User: The target is acylphosphatase from Candidatus Marinimicrobia.

Target sequence: MKINVKMTVQGVVQGVGFRYFAMRKAAMFQVFGFVQNLDNGDVYIEAEGEEGLVNDFVREIQIGPMFGTVTDVIKNRSEKLVGYHRFEVRF

Starting nanobody, numbered sequentially along the chain: QVQLVESGGGSVQAGGSLRLSCAASGTTSNIIELGWFRQAPGKEREGVAALDKSDGYTYYADSVKGRFTVSLDNAKNTVYLQMNSLKPEDTALYYCAALVVRRTSSGRRVAVLYWGQGTQVTVSA

Here is the predicted structure of the unmutated complex.
Amino acid sequence: MKINVKMTVQGVVQGVGFRYFAMRKAAMFQVFGFVQNLDNGDVYIEAEGEEGLVNDFVREIQIGPMFGTVTDVIKNRSEKLVGYHRFEVRF
Amino acid sequence: QVQLVESGGGSVQAGGSLRLSCAASGTTSNIIELGWFRQAPGKEREGVAALDKSDGYTYYADSVKGRFTVSLDNAKNTVYLQMNSLKPEDTALYYCAALVVRRTSSGRRVAVLYWGQGTQVTVSA
Repeated sequence: MKINVKMTVQGVVQGVGFRYFAMRKAAMFQVFGFVQNLDNGDVYIEAEGEEGLVNDFVREIQIGPMFGTVTDVIKNRSEKLVGYHRFEVRF
Repeated sequence: QVQLVESGGGSVQAGGSLRLSCAASGTTSNIIELGWFRQAPGKEREGVAALDKSDGYTYYADSVKGRFTVSLDNAKNTVYLQMNSLKPEDTALYYCAALVVRRTSSGRRVAVLYWGQGTQVTVSA
């Protein structure tokens, strides 16, 4: 079953390689969507793919890269798909 | 638990090189990243270089990119920092760090940083 998860990632998450971290983990779990920095210092992610693999991706996002600190992830799970076919870094 | 022991610090003149080592021991199977931070007097501790053990990806602070190289000897659980073209601004206490994933009593995965004792690097003009 495929799902879509929208995430707002809070903490020390910009300027720490978070977007490339997300792209690498998305490739690992065959997750599609995008990642972008928000003006308030948060990182926003949409992730879509097989439920088990998307859940694994979310767990990696909750950890984050060593130079960053993830303090919270606000998640919205849906079974309604957008239909992404690649994972992008958006600016 | 994870124990980290740094070595290789010292004094050099600007333009010189040093190689730091950090041996990780204890429960090392849960380490997902190994890397280096530094703290100069009166400044906050900052990330320098790190290596993601899952895919071997390395990344660096902008101030050291092209001059420093982080590497890992998996057999020895030892992370290295090769520091070339050193500048006085690189003077700091350098800490080895390990990012370790563990589970809480509720089963949630959490990440914890373990730190070494630090090794001093001093670069004179």

Reply: Nothing here rests on measurement; the structures and outcomes are all computed predictions.

User: The binder's Ala98, in CDR3, only grazes the target's Met66. Is this binder improved by A98M?

Reply: It appears not; predicted binding worsens. Met98 still only grazes Met66, while the binder's Ala50 and Ala97 lose contact with that residue and its Val101 leaves the target's Ile63. The extra bulk probably disturbs neighboring packing without adding any of its own.

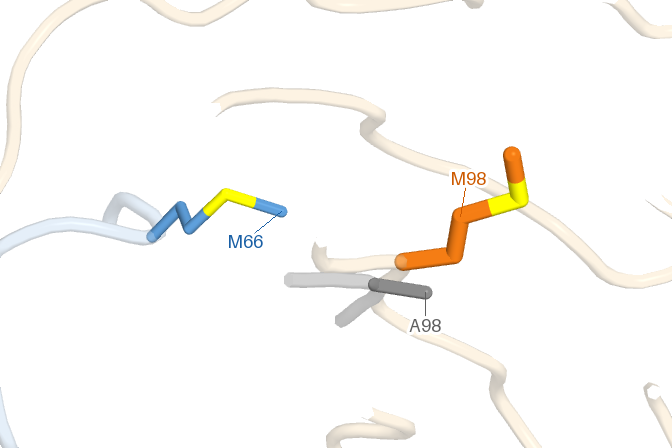
A98M beside the target's Met66, with the old side chain in gray, the new one in orange and target residues in blue. Each close-up shows one of several predicted models, with close polar atoms joined by dashes; the text counts only contacts that most of the models share.

User: Asp52, in the binder's CDR2, forms salt bridges with Arg24 and Lys25 on a target helix. Does D52N disrupt association with the target?

Reply: Yes, association is predicted to suffer badly. Asn52 hardly reaches Lys25, and the binder's Ser54 loses its hydrogen bond to that lysine, although its Tyr59 picks up the target's Pro65. Asparagine is close to aspartate in shape, so the missing negative charge is the likely cause.

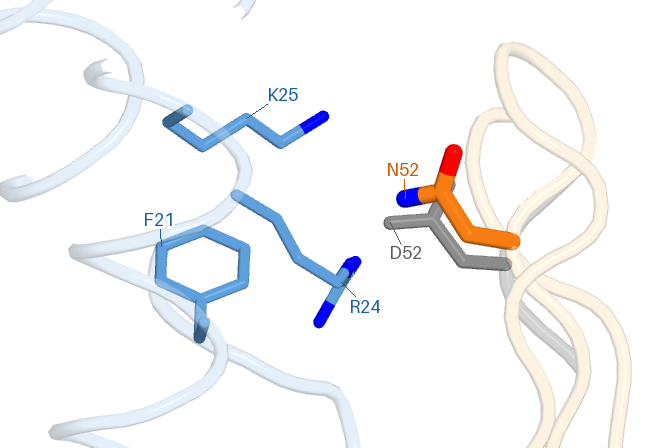
D52N with the target's Phe21, Arg24 and Lys25.

User: What's the binding verdict on D52P, which replaces that same salt-bridging aspartate?

Reply: Unfavorable: far weaker predicted binding. No reliable bound arrangement emerges, so there are no new contacts to describe. Proline also lacks the charge, and its ring may strain the CDR2 backbone as well.

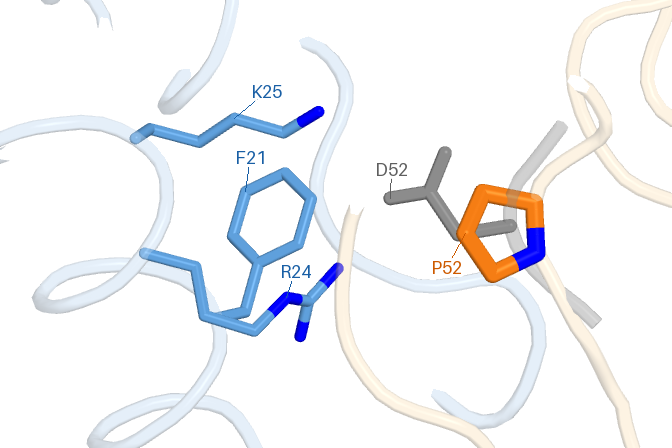
D52P laid onto the earlier design's pose, near the target's Phe21, Arg24 and Lys25.

User: Leu99, in the binder's CDR3, rests against the target's Met66. Is the binder improved by L99S?

Reply: It appears so in the predictions, and this variant becomes the running best. Ser99 makes only faint contact with Met66, and the binder's Ile32 no longer meets the target's Ile63. Those losses don't explain the gain, though a smaller side chain may leave Met66 more room to settle.

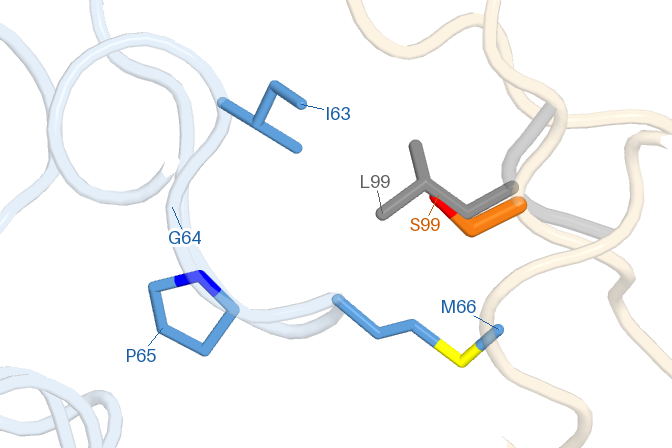
L99S with the target's Ile63, Gly64, Pro65 and Met66.

User: With Ser99 carried forward, consider the binder's Asp55, a CDR2 residue salt-bridged to the target's Arg24. Does D55E disrupt association?

Reply: Yes, the modelled association is severely disrupted. Glu55 pairs with the target's Lys25 instead and lies against Met28, while the binder's Ser54 loses its hydrogen bond to Lys25. The charge is unchanged, which suggests that the longer side chain delivers it to the wrong place.

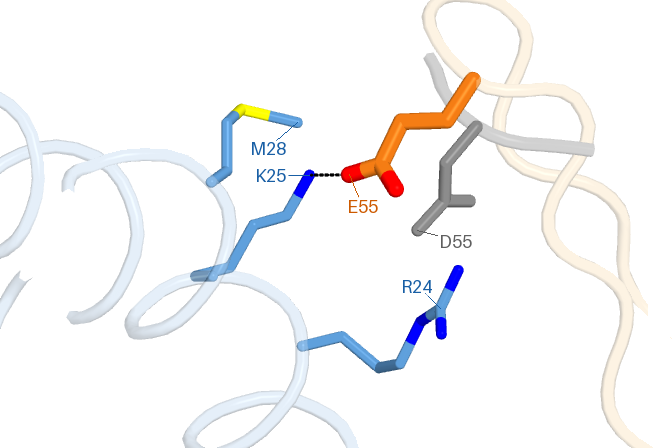
D55E with the target's Arg24, Lys25 and Met28.

User: The binder's Leu34, in CDR1, just brushes the target's Met66. What's the binding verdict on L34F?

Reply: Indifferent: no real change is predicted, so the running best keeps leucine. Phe34 is just as peripheral to Met66, and added contact between the binder's Arg109 and the target's Arg59 brings no clear benefit. This side chain probably points into the nanobody's core, away from the interface.

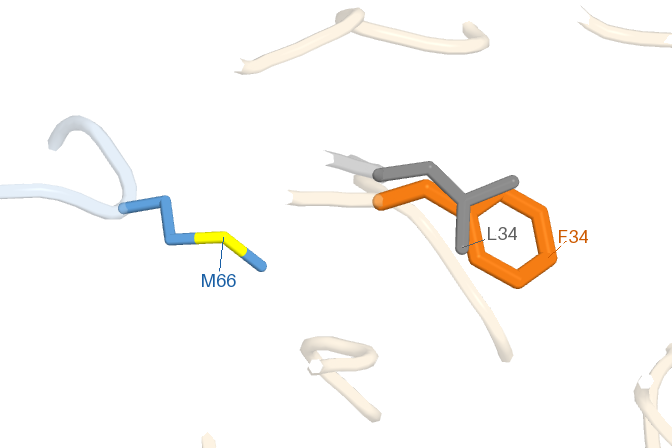
L34F near the target's Met66.

User: Ser54, in the binder's CDR2, hydrogen-bonds to the target's Lys25. Is the binder improved by S54E?

Reply: It appears not; computed binding weakens. Glu54 gains a salt bridge with Lys25 and touches the target's Met28, but it also comes close to the target's Glu60. Repulsion between the glutamates may outweigh the new pairing, whereas neutral serine engages the lysine without that cost.

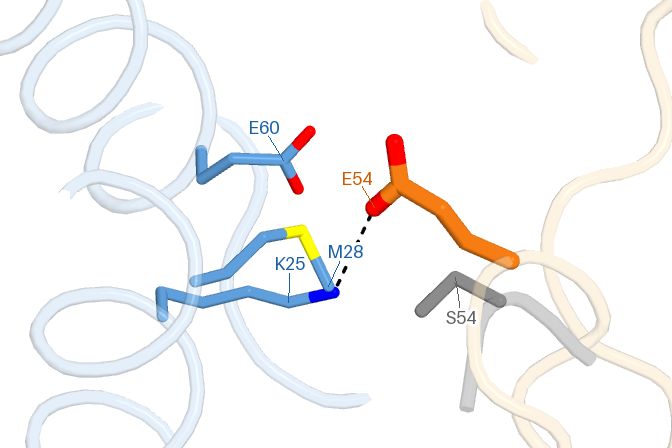
S54E with the target's Lys25, Met28 and Glu60.

User: Back at the binder's Asp55, the partner of the target's Arg24, does D55W disrupt association?

Reply: Yes, and the predicted loss is large. Trp55 leans on the target's Met28 but cannot form a salt bridge. The binder's Asp52 also lets go of Arg24, and its Ser54 of Lys25. The large ring seems to unsettle the whole polar network, and a hydrophobic contact does not make up for that.

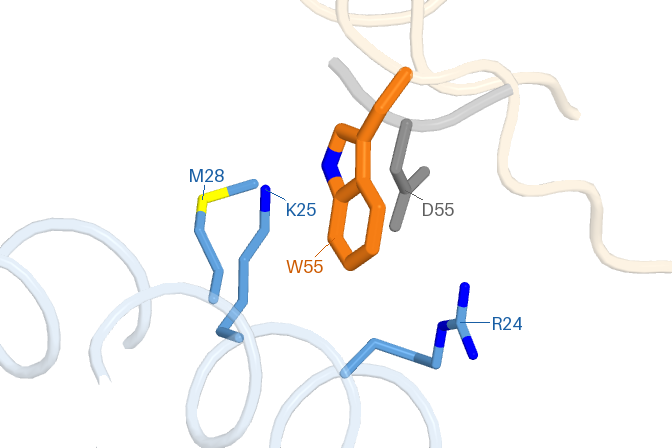
D55W with the target's Arg24, Lys25 and Met28.

User: In the running best, Ala50 of CDR2 sits against the target's Phe67. What's the binding verdict on A50V?

Reply: Unfavorable: binding is expected to weaken. Val50 touches both Met66 and Phe67, but the binder's Tyr59 gives up its hydrogen bond to the Met66 backbone, instead contacting the target's Val16 and Gly17 and bonding to the Gly17 backbone. The binder's Ser54 loses its bond to Lys25 too. Even modest added bulk here probably shifts the fit.

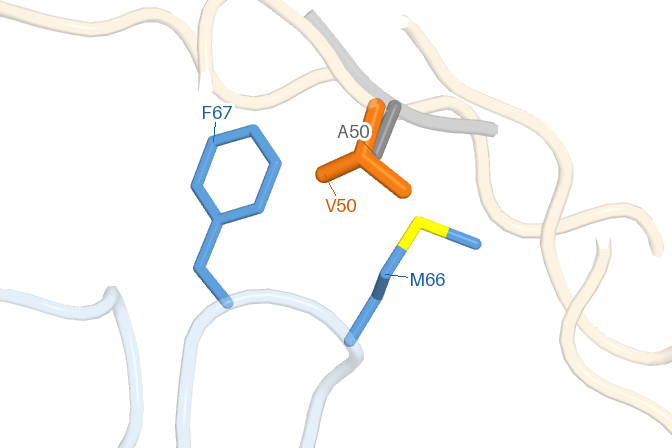
A50V with the target's Met66 and Phe67.

User: The binder's Tyr57, also in CDR2, lies along the target's Arg24. Is the binder improved by Y57W?

Reply: It appears not; modelled binding declines. Trp57 lies against Arg24 too, so the contacts offer no clear explanation. Either aromatic ring can suit an arginine, but the larger one may fit this spot less well.

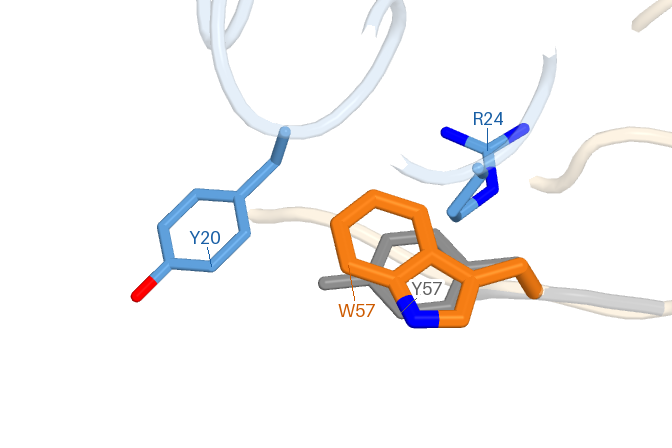
Y57W with the target's Tyr20 and Arg24.

User: Ala111, in the binder's CDR3, scarcely reaches the target's Ile63. Does A111R disrupt association?

Reply: No, association is predicted to be promoted, and Arg111 joins Ser99 in the running best. The arginine runs along the target's Ile63, Pro65 and Met66 and hydrogen-bonds to the backbone of Gly64. Its long aliphatic stem probably covers surface that alanine leaves open, while its tip is well suited to bonding with a backbone carbonyl.

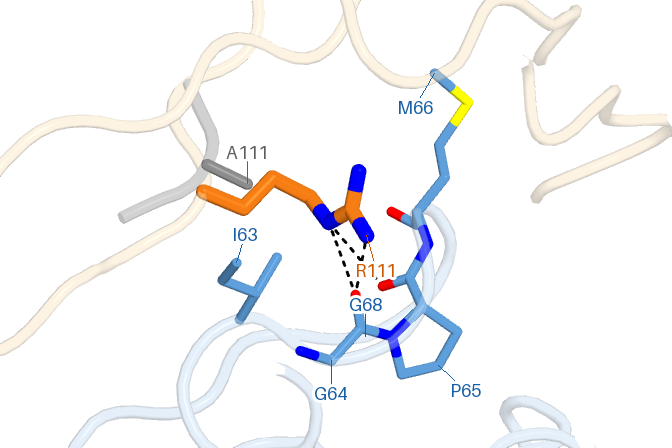
A111R with the target's Ile63, Gly64, Pro65, Met66 and Gly68.

User: The binder's Asp55 still pairs with the target's Arg24. What's the binding verdict on D55N?

Reply: Unfavorable: much weaker computed binding. Asn55 keeps no stable contact with the target. The binder's Arg111 gains a hydrogen bond to the target's Gly68 backbone, but its Ala97 comes off Met66. Together with the glutamate and tryptophan variants, this suggests that position 55 needs both a negative charge and aspartate's short reach.

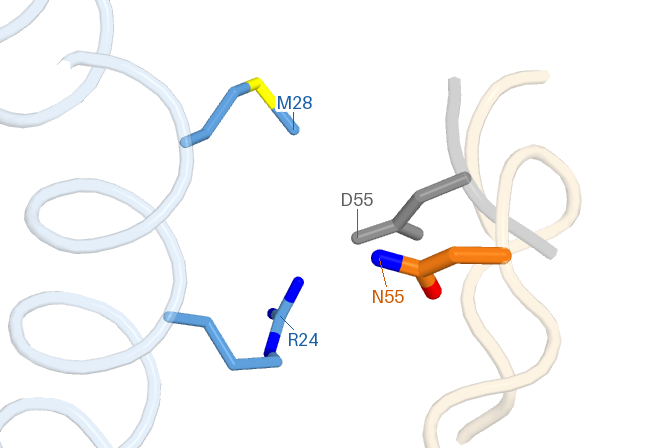
D55N with the target's Arg24 and Met28.

User: The binder's Arg111 covers the target's Ile63, Pro65 and Met66 and bonds to the Gly64 backbone. Is the binder improved by R111F?

Reply: It appears not; predicted binding worsens sharply, and the complex has no dependable modelled arrangement. Phenylalanine's side chain cannot donate that hydrogen bond. Its broad, rigid ring may also be hard to fit where a flexible arginine can lie.

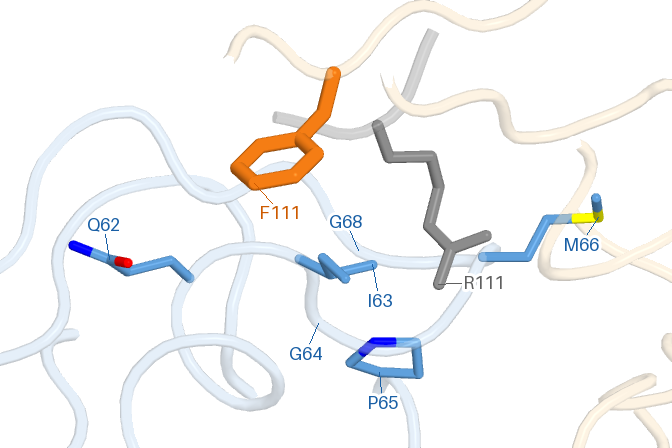
R111F with the target's Gln62, Ile63, Gly64, Pro65, Met66 and Gly68.

User: Leu113, further along the binder's CDR3, presses on the target's Met66. Does L113N disrupt association?

Reply: No, the predictions have association strengthening, so the running best now carries Ser99, Arg111 and Asn113. The asparagine only skims Met66, and no new contact accounts for the improvement. As at position 99, replacing leucine with a smaller polar residue may ease crowding around the methionine.

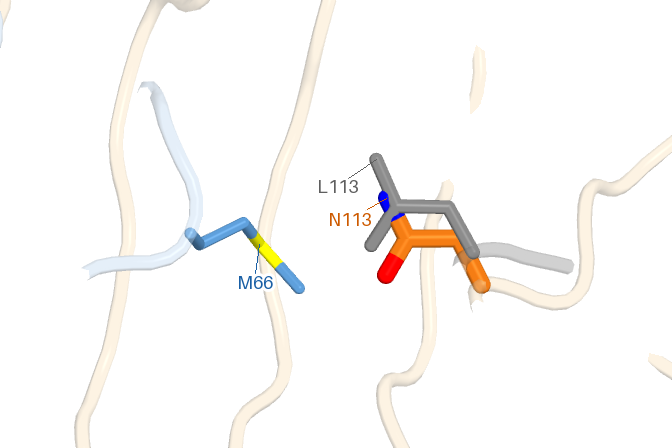
L113N beside the target's Met66.

User: Gly35, at the end of the binder's CDR1, makes only marginal contact with the target's Met66. What's the binding verdict on G35L?

Reply: Unfavorable: a steep drop in predicted binding, with no trustworthy placement of the nanobody on the target. Having no side chain, glycine probably leaves the space that Met66 occupies. Leucine would fill it, so a residue that makes little contact can still matter a great deal.

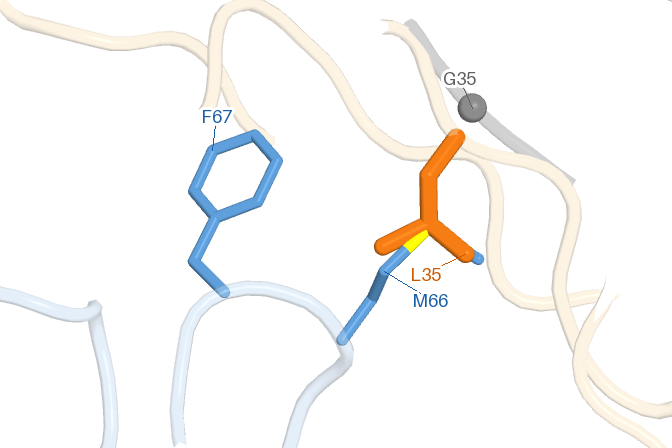
G35L laid onto the earlier design's pose, near the target's Met66 and Phe67.

User: The binder's Arg111 still spans the target's Ile63 to Met66, bonding to the Gly64 backbone. Is the binder improved by the reversion R111A?

Reply: It appears not; computed binding falls. Ala111 retains only a light touch on Ile63, and the rest of the packing and the hydrogen bond are gone. This supports the view that arginine's reach still contributes with Asn113 present.

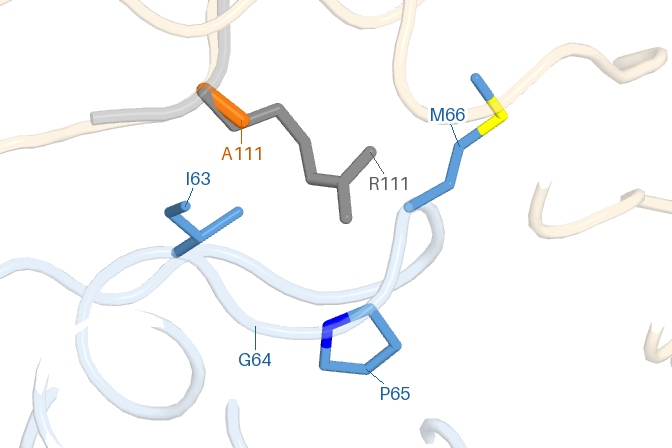
R111A with the target's Ile63, Gly64, Pro65 and Met66.

User: Glu33, in the binder's CDR1, lies against the target's Met66 and hydrogen-bonds to its backbone. Does E33V disrupt association?

Reply: Yes, a major disruption is predicted. Val33 keeps the packing but cannot make the hydrogen bond. The binder's Ser54 loses Lys25 and its Ala97 loses Met66, although its Arg111 adds bonds to the target's backbone at Pro65, Met66 and Gly68. Glutamate probably fixes the position of this target loop in a way that nonpolar contact alone cannot.

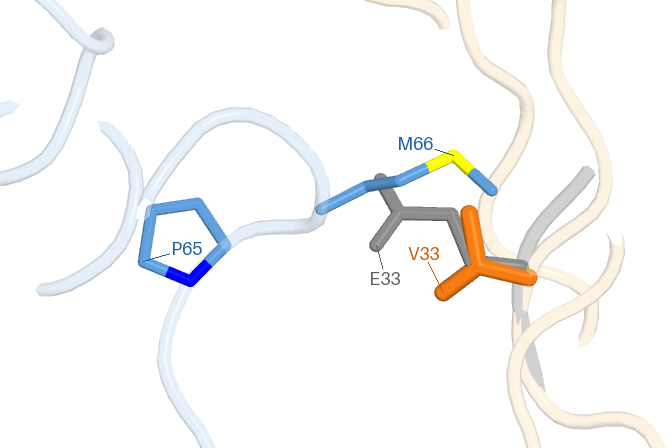
E33V with the target's Pro65 and Met66.

User: The binder's Ser99 is only lightly in contact with the target's Met66. What's the binding verdict on S99H?

Reply: Unfavorable: far weaker modelled binding, so serine stays. His99 does pack against Met66, but the binder's Ala97 loses that residue, and its Arg111 loses its packing on both Pro65 and Met66. With leucine also faring worse than serine, the likely lesson is that position 99 should be small.

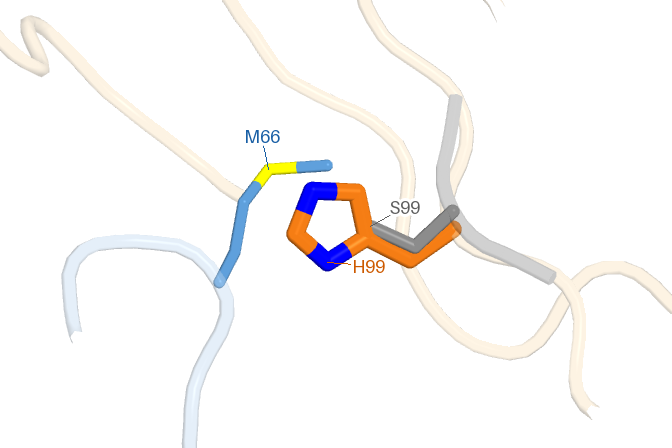
S99H beside the target's Met66.

User: Which design is best overall, and what does this target want from a binder?

Reply: The best carries L99S+A111R+L113N. It is predicted to bind far better than the starting nanobody, and its interface is modelled with confidence.

Final sequence: QVQLVESGGGSVQAGGSLRLSCAASGTTSNIIELGWFRQAPGKEREGVAALDKSDGYTYYADSVKGRFTVSLDNAKNTVYLQMNSLKPEDTALYYCAASVVRRTSSGRRVRVNYWGQGTQVTVSA

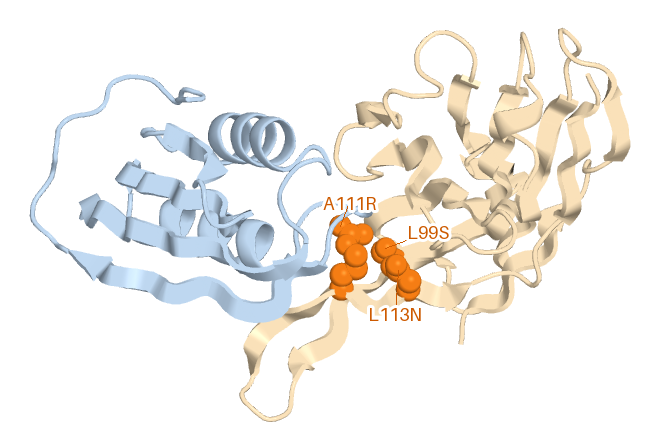
The whole final complex, with the target in pale blue, the binder in pale orange and the side chains that differ from the start as orange spheres.

The predictions favor a binder that holds two neighboring patches. At the target's helical Arg24 and Lys25, they favor short acidic side chains at binder positions 52 and 55, a neutral hydrogen-bonding serine at 54, and tyrosine at 57 against the arginine.

At the target's Met66 and Phe67 loop, they favor a roomy pocket with polar anchors. The binder's Phe37, Ala50 and Ala97 supply packing, while Glu33 and Tyr59 bond to the Met66 backbone. Small residues suit binder positions 35, 50, 98 and 99, and asparagine is preferred to leucine at 113. Alongside, the binder's Val101 meets the target's Ile63, and a long, flexible arginine at 111 covers Ile63, Pro65 and Met66 while bonding to the Gly64 backbone.

The predictions argue against neutralizing either aspartate, lengthening the one at 55, placing an acid near the target's Glu60, enlarging the ring at 57, or putting nonpolar residues at 33 or 111. They also disfavor crowding the target's Met66, where more contact often comes with weaker computed binding.